# Editing a minibinder against the GspE N-terminal domain

The target is a *Kiloniella* protein containing the N-terminal domain of the type II secretion protein GspE.

Target sequence: MSSLPISDIAAFENALGDQLVAAGKLDLASLQRAKTVQLETGECLNTLVSKLGLVAERDLAEVLAHLLDCPLVGKEDFLTEALYPERFNPSFLKGAGALILGEDADSIFVALCDPTQDFVINALQLATGKAARVSITVPTELEAAIDRLFVAPTDPDLDCGVITRPFDKLNRNVPPSINFMRH

Starting binder: DFKKEIRRMMRRVEKLEKKIDEGDEESAEELFEEIRKFNNKSKFTTKYKKKVEKFAAKLAASLIAA

Predicted structure:
Amino acid sequence: MSSLPISDIAAFENALGDQLVAAGKLDLASLQRAKTVQLETGECLNTLVSKLGLVAERDLAEVLAHLLDCPLVGKEDFLTEALYPERFNPSFLKGAGALILGEDADSIFVALCDPTQDFVINALQLATGKAARVSITVPTELEAAIDRLFVAPTDPDLDCGVITRPFDKLNRNVPPSINFMRH
Amino acid sequence: DFKKEIRRMMRRVEKLEKKIDEGDEESAEELFEEIRKFNNKSKFTTKYKKKVEKFAAKLAASLIAA
């Protein structure tokens, strides 16, 4: 059973900060600096430590998964084709930091970068009519997975945002500087 | 007044939803950012959680193909 959504954000953030320090991934001075910035911006702690470059993405994801008793998923766990491909566009999924990994009759399995965004979880549940079971993932790997699953050919007629194509064969051979699948 | 901020956010969300229906993919990211900003601030004062759920419903409606 997932401990999501998070019911006590303050307690979760205290546990997150404590665990990051205990694991040697964040020093106490940096944690205090992030909390000071938090008072000014209102952003969640997990967002700030990543945004300020204080904690590596994978280290943060590992601690988040541990604290929430959720799986940590990586590039090997993503599907080879999108679920609900006609319903979601890649810019939407990237903005939400979410991707559906699979489903059964009652549930969708969702990879999330930021588990404190409970409105994303709620939106996906409403959109599919299924309960969400959450895993934690790394932002860079999630974005790569979305790019792979929703790669359109270089065809400007794909402006509707709901059309998906089979895997774009060009991406396997396109240099990184040409990977401009615009989101 | 927080009620006024909610009303303004709902109006902005409605405008972005229309642009998404018209195929403006950049509006999708803007919609998430506007809701994320509000959600982060409301988490400091957890009393507004139900109002954030109304924004989640608007977001879900914009995800679903008609």
């Amino acid at each position: 059973m997932s401990s999501l959504p998070i019911s006590d954000i303050a307690a979760f953030e205290n546990a997150l900060g404590d665990q990051l320090v205990a694991a040697g991934k964040l020093d106490l001075a940096s944690l205090q600096r992030a909390k000071t910035v938090q008072l000014e911006t209102g952003e969640c702690l997990n967002t700030l430590v990543s945004k300020l470059g204080l904690v590596a993405e994978r280290d943060l994801a590992e601690v988040l998964a541990h604290l929430l008793d959720c799986p940590l998923v990586g590039k090997e766990d993503f599907l080879t084709e999108a679920l609900y491909p006609e319903r979601f566009n890649p810019s939407f999924l990237k903005g939400a930091g979410a991707l559906i990994l699979g489903e059964d009759a009652d549930s969708i399995f969702v990879a999330l970068c930021d588990p404190t965004q409970d409105f994303v979880i709620n939106a996906l549940q409403l959109a599919t009519g299924k309960a969400a079971r959450v895993s934690i993932t790394v932002p860079t790997e999630l974005e790569a997975a979305i790019d792979r699953l929703f790669v359109a050919p270089t065809d400007p007629d794909l402006d509707c945002g709901v059309i998906t194509r089979p895997f774009d064969k060009l991406n396997r051979n396109v240099p990184p500087s040409i990977n401009f699948m615009r989101h | 007044d927080f009620k006024k901020e909610i009303r303004r956010m709902m109006r902005r969300v409605e405008k972005l939803e229309k642009k998404i229906d018209e195929g403006d993919e950049e509006s999708a990211e803007e919609l998430f950012e506007e809701i994320r900003k509000f959600n982060n601030k409301s988490k400091f004062t957890t009393k507004y959680k139900k109002k954030v759920e109304k924004f989640a419903a608007k977001l879900a409606a914009s995800l679903i193909a008609a």

All structures and effects on binding here are a model's predictions, not measurements.

## Ala28→Leu and Arg36→Asn

What happens when Ala28→Leu and Arg36→Asn enter helix 2 of the starting binder, our first template?

The mutant scores below the template and cannot be docked reliably. Ala28 grazed target Phe92, while Arg36 lay against target Gln117 and Phe119. Either edit could be responsible.

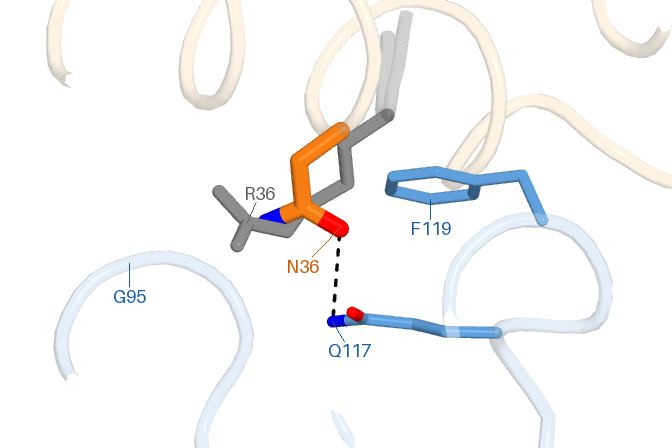
Arg36→Asn near target Gln117 and Phe119, with the old side chain gray, the new one orange and target residues blue. Dashes in these pictures mark polar contacts in a single prediction; the text goes by what most predictions agree on, which may be fewer bonds.

## Leu31→Pro and Lys49→Leu

How does the binder fare with Leu31→Pro in helix 2 and Lys49→Leu in helix 3?

Predicted binding is weaker, and the placement becomes uncertain. Neither original residue consistently touched the target. Proline may disrupt the helix, but its effect is not isolated.

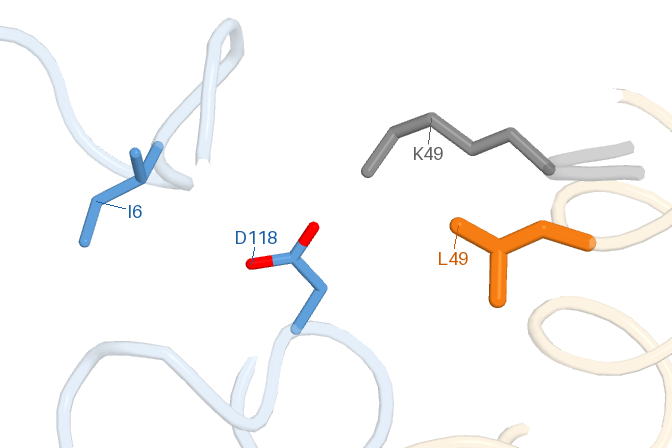
Lys49→Leu with target Ile6 and Asp118.

## Glu29→Phe

What does Glu29→Phe do in helix 2?

It is predicted to be damaging. Glu29 rested against target Ser91, and with an aromatic ring replacing the acid, no dependable binding arrangement emerges.

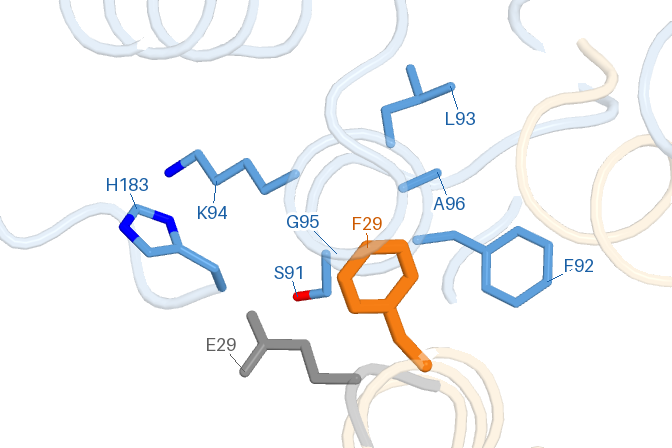
Glu29→Phe overlaid on the template's pose, near target Ser91, Phe92 and Lys94.

## Glu29→Arg

How does reversing the charge with Glu29→Arg compare?

This mutant scores below the template, again without a reliable placement. Losing the glutamate beside target Ser91 may matter, but that modest contact explains little.

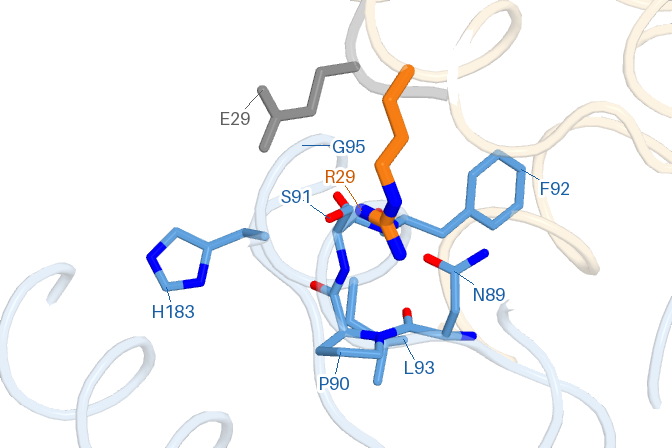
Glu29→Arg overlaid on the template's pose, near target Asn89, Ser91 and Phe92.

## Ala66→Arg

What follows from Ala66→Arg at the binder's C-terminus?

Predicted binding is much stronger, and this mutant becomes the template. Ala66 had no lasting contact, whereas arginine lies against target Phe92, an aromatic surface that can suit its long chain and flat, charged tip.

The binder also repositions. Its Ile20 reaches target Phe92 and its Ala65 meets target Phe88, although its Glu29 leaves target Ser91 and its Glu33 nears the like-charged target Glu43. The gain may reflect this whole rearrangement.

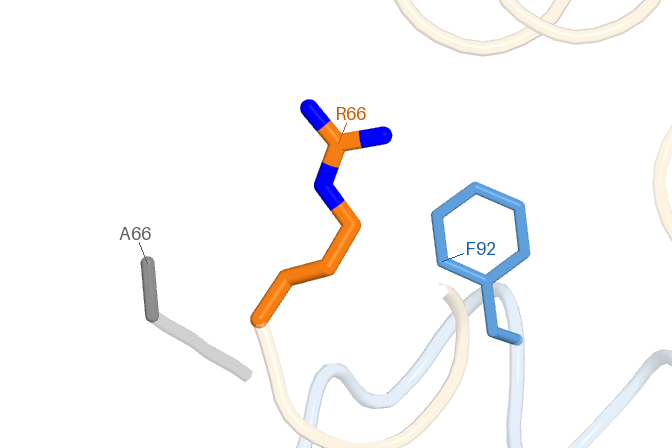
Ala66→Arg beside target Phe92, with the old binder overlaid on the new pose.

## Ala60→Phe

How does a larger side chain, Ala60→Phe, fare in helix 3?

The edit is predicted to be advantageous and is carried forward. Alanine reached only target Phe119, while the ring spans target Phe92, Ala96, Phe119 and Ala123, probably filling a hydrophobic hollow. Binder Phe32 trades target Phe92 for Val120, and binder Arg36 forms a salt bridge with target Glu43 while approaching the positive Lys51.

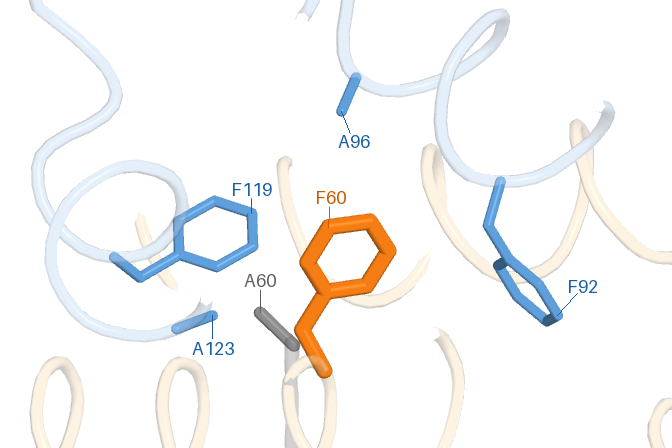
Ala60→Phe among target Phe92, Ala96, Phe119 and Ala123.

## Phe32→Gly, Glu53→Asp and Phe60→Met

What is the combined effect of Phe32→Gly in helix 2 with Glu53→Asp and Phe60→Met in helix 3?

The mutant scores far below the template, with no trustworthy docking. Both rings covered target Ala96 and Phe119, and Glu53 hydrogen-bonded to target Asn122. Stripping the hydrophobic center is a plausible cause, though the edits cannot be separated.

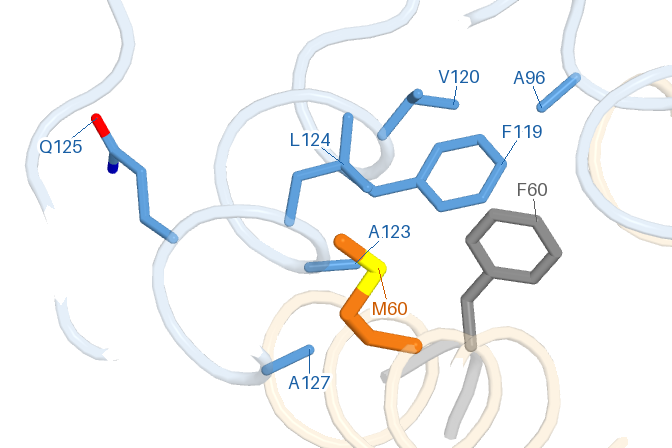
Phe60→Met overlaid on the template's pose, near target Ala96, Phe119 and Ala123.

## Ala61→Leu

What does Ala61→Leu do in helix 3?

Predicted binding is weaker. Leucine adds target Ala127 to alanine's contacts with Ala123 and Leu126. However, binder Ile64 leaves target Leu124, and binder Arg66 loses a backbone hydrogen bond to target Arg87. The extra bulk may displace the helix's end.

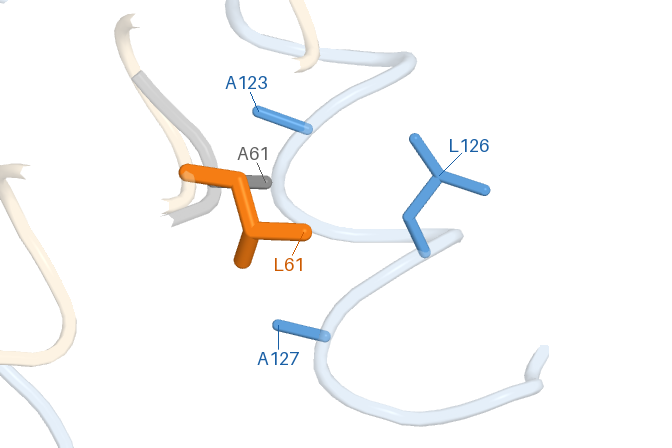
Ala61→Leu beside target Ala123, Leu126 and Ala127.

## Ile64→Leu

How does moving a side-chain branch, Ile64→Leu, affect helix 3?

The mutant scores below the template. Leucine keeps target Phe88 and Leu124, exchanges Phe92 for Leu93, and gains a backbone hydrogen bond to Asn89. Binder Arg66 again loses its bond to target Arg87, so the trade may be unfavorable in this setting.

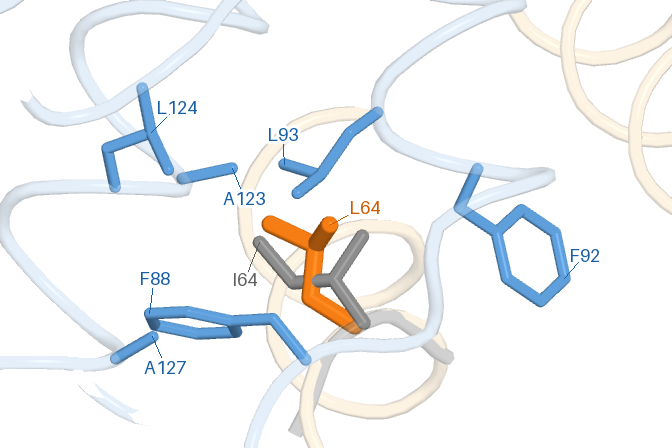
Ile64→Leu among target Phe88, Phe92, Leu93 and Leu124.

## Glu29→Leu

What does this template make of Glu29→Leu?

The edit is predicted to be severely damaging, leaving the binder's position unresolved. Glu29 only brushed target Ser91, Lys94 and Gly95, so its contacts do not explain such a large drop.

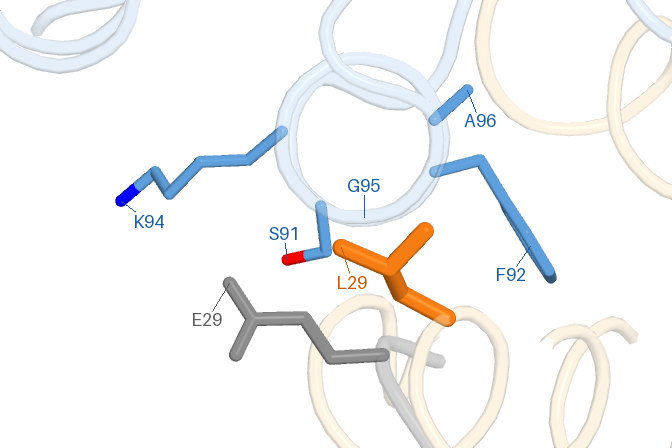
Glu29→Leu overlaid on the template's pose, near target Ser91, Lys94 and Gly95.

## Arg36→Lys

What happens when Arg36→Lys swaps one positive residue for another?

Predicted binding is weaker. Lysine still lies against target Gln117 and Phe119, but has neither arginine's salt bridge to target Glu43 nor its closeness to Lys51. Binder Ala28 also loses touch with target Ser91.

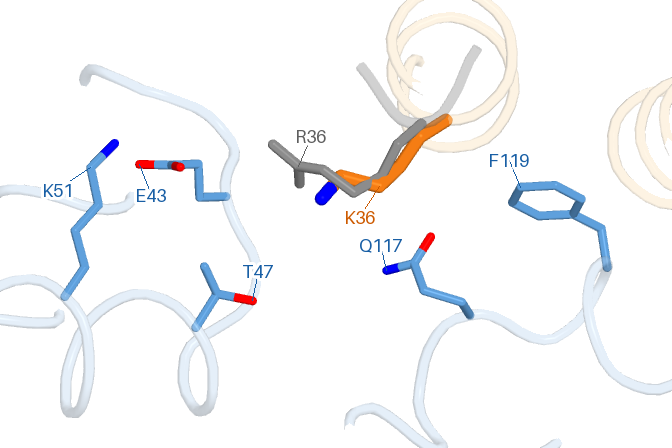
Arg36→Lys with target Glu43, Lys51, Gln117 and Phe119.

## Arg36→Asn

And what does Arg36→Asn do alone?

It is predicted to be tolerated, scoring level with the template, which is retained. Asparagine keeps target Gln117 and Phe119 and also lacks the salt bridge, so losing that bridge cannot by itself explain lysine's result. Suspicion for the first mutant shifts toward Ala28→Leu, though the template has since changed.

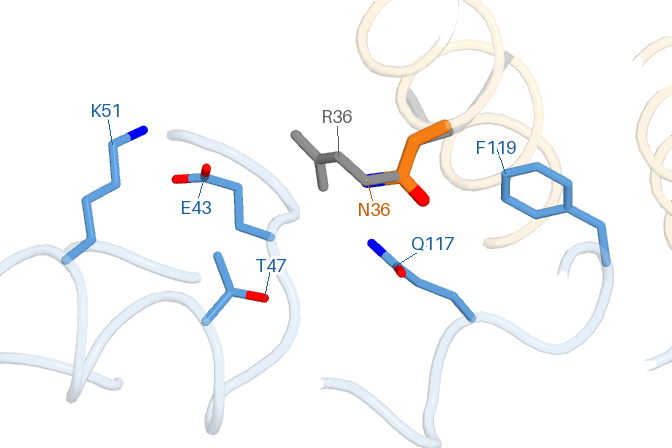
Arg36→Asn with target Glu43, Lys51, Gln117 and Phe119.

## Ala57→Trp

How does Ala57→Trp fare in helix 3?

The mutant scores below the template. Tryptophan touches the same target residues as alanine, Phe119 and Asn122. Meanwhile binder Asn39 loses its hydrogen bond to target Asp118, and binder Glu53 pulls away from target Asp118 and Phe119. The large ring probably crowds this region.

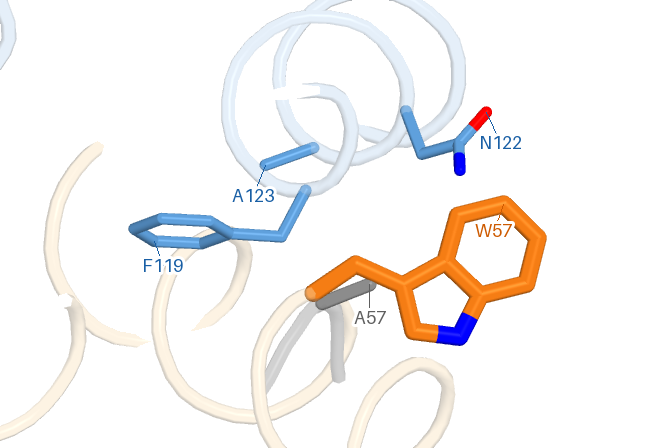
Ala57→Trp near target Phe119, Asn122 and Ala123, with the old binder overlaid on the new pose.

## Phe44→Trp

What comes of Phe44→Trp in helix 2?

Predicted binding is essentially unchanged, and the template stays. Phenylalanine touched target Ile9, while tryptophan finds no consistent partner, and binder Glu29 regains target Ser91. The ring's contact with Ile9 seems to contribute little alone.

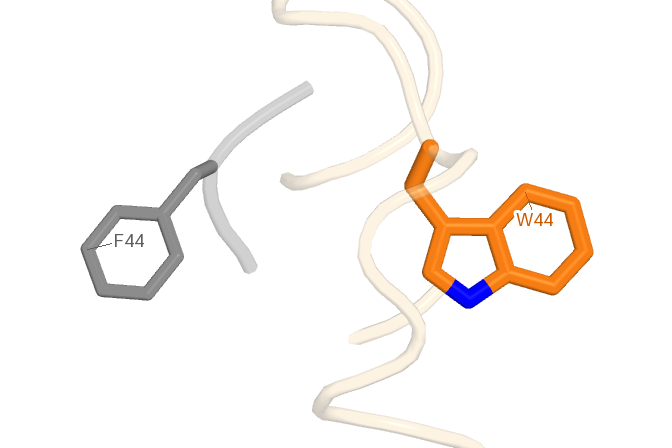
Phe44→Trp with the old binder overlaid on the new pose and no target residue close enough to draw.

## Phe44→Tyr and Lys49→Arg

What do Phe44→Tyr and Lys49→Arg do together?

The pair is predicted to be advantageous and joins the template. Tyrosine keeps target Ile9 and adds hydrogen bonds to Glu13 and Gln38, a role suited to its hydroxyl. Where lysine had no regular partner, arginine forms a salt bridge with target Asp118 and hydrogen-bonds to the backbone of target Ile6 and Ser7. Either edit or both could supply the gain.

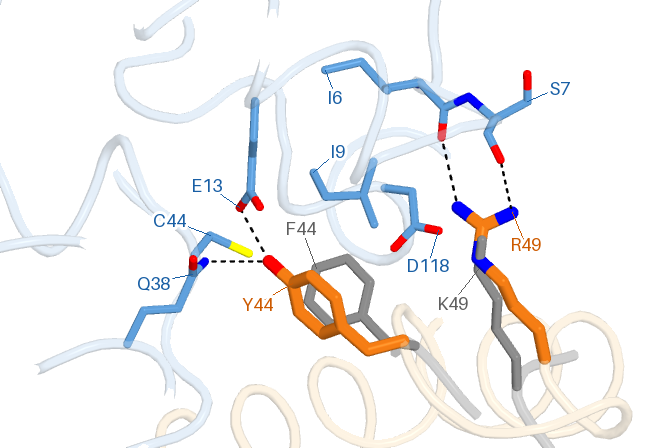
Phe44→Tyr and Lys49→Arg with target Ile6, Ser7, Ile9, Glu13, Gln38 and Asp118.

## Glu29→Leu, Ile64→Leu and Ala65→Leu

How do Glu29→Leu, Ile64→Leu and Ala65→Leu behave in combination?

The mutant scores above the template and replaces it. Leu29 skims target Ser91, Lys94 and Gly95, where glutamate had no stable contact. Leu64 keeps target Phe88, Phe92 and the backbone bond to Asn89, and adds Leu93. Ala65 only grazed target Arg87, but Leu65 nestles against Arg87, Phe88 and Ala127.

The first two edits each scored below an earlier template when made alone. Broader hydrophobic coverage by Leu65 may make the difference, but so may the changed background.

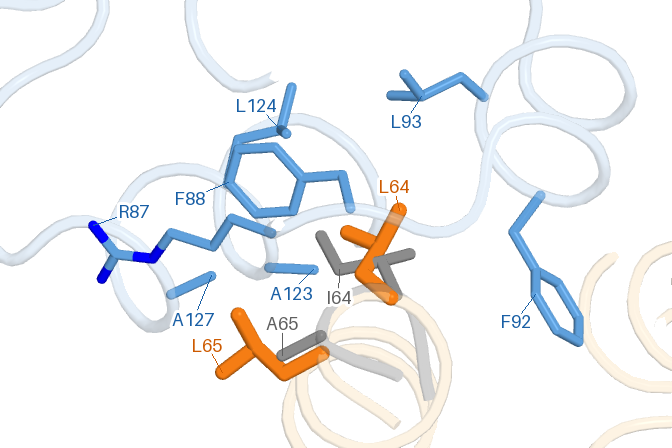
Ile64→Leu and Ala65→Leu among target Arg87, Phe88, Phe92, Leu93 and Ala127.

## Lys43→Gly and Ala61→Leu

What results from Lys43→Gly in helix 2 with Ala61→Leu?

Predicted binding is much weaker. Glycine gives up lysine's contact with target Ile9 and its hydrogen bond to the backbone of target Thr116. Leu61 trades target Ala123 for Ala127. The binder shifts, separating its Ile20 from target Phe92 and breaking its Glu25 salt bridge to target Lys94. A lost anchor and added crowding may both contribute.

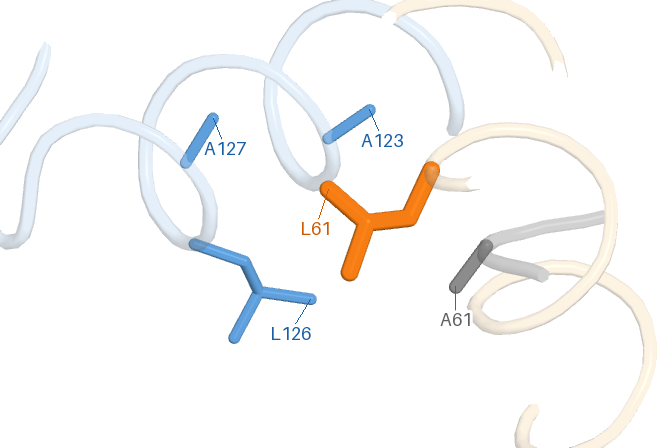
Ala61→Leu beside target Ala123, Leu126 and Ala127.

## What this target wants from a binder

The best design carries Glu29→Leu, Phe44→Tyr, Lys49→Arg, Ala60→Phe, Ile64→Leu, Ala65→Leu and Ala66→Arg. It scores far above the start, with a confidently predicted interface.

Final binder: DFKKEIRRMMRRVEKLEKKIDEGDEESALELFEEIRKFNNKSKYTTKYRKKVEKFAAKLFASLLLR

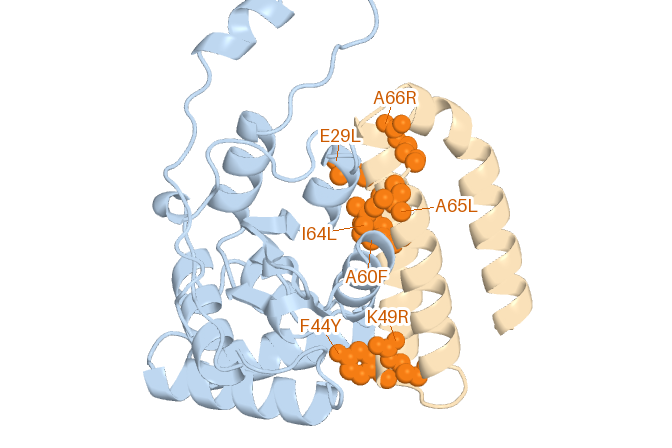
The final complex, with the target pale blue, the binder pale orange and side chains that differ from the start as orange spheres.

The predictions favor a hydrophobic center, with binder Phe32 and Phe60 covering target Ala96, Phe119 and Val120, and Phe60 also reaching Phe92 and Ala123. Binder Leu64 and Leu65, favored in combination, extend that surface around target Phe88. Arg66 brings a large predicted gain when introduced, although it is not among the final contacts.

At the rim, the favored design offers hydrogen bonds and complementary charges: binder Lys43 to the backbone of target Thr116, binder Tyr44 to target Glu13 and Gln38, and binder Arg49 to target Asp118. Binder position 36 accepts arginine or asparagine better than lysine.

The predictions argue against bulky residues at binder positions 57 and 61, and against edit sets that remove the central rings or Lys43. Changes at 29 and 64 are unfavorable alone and should be judged together with their surroundings.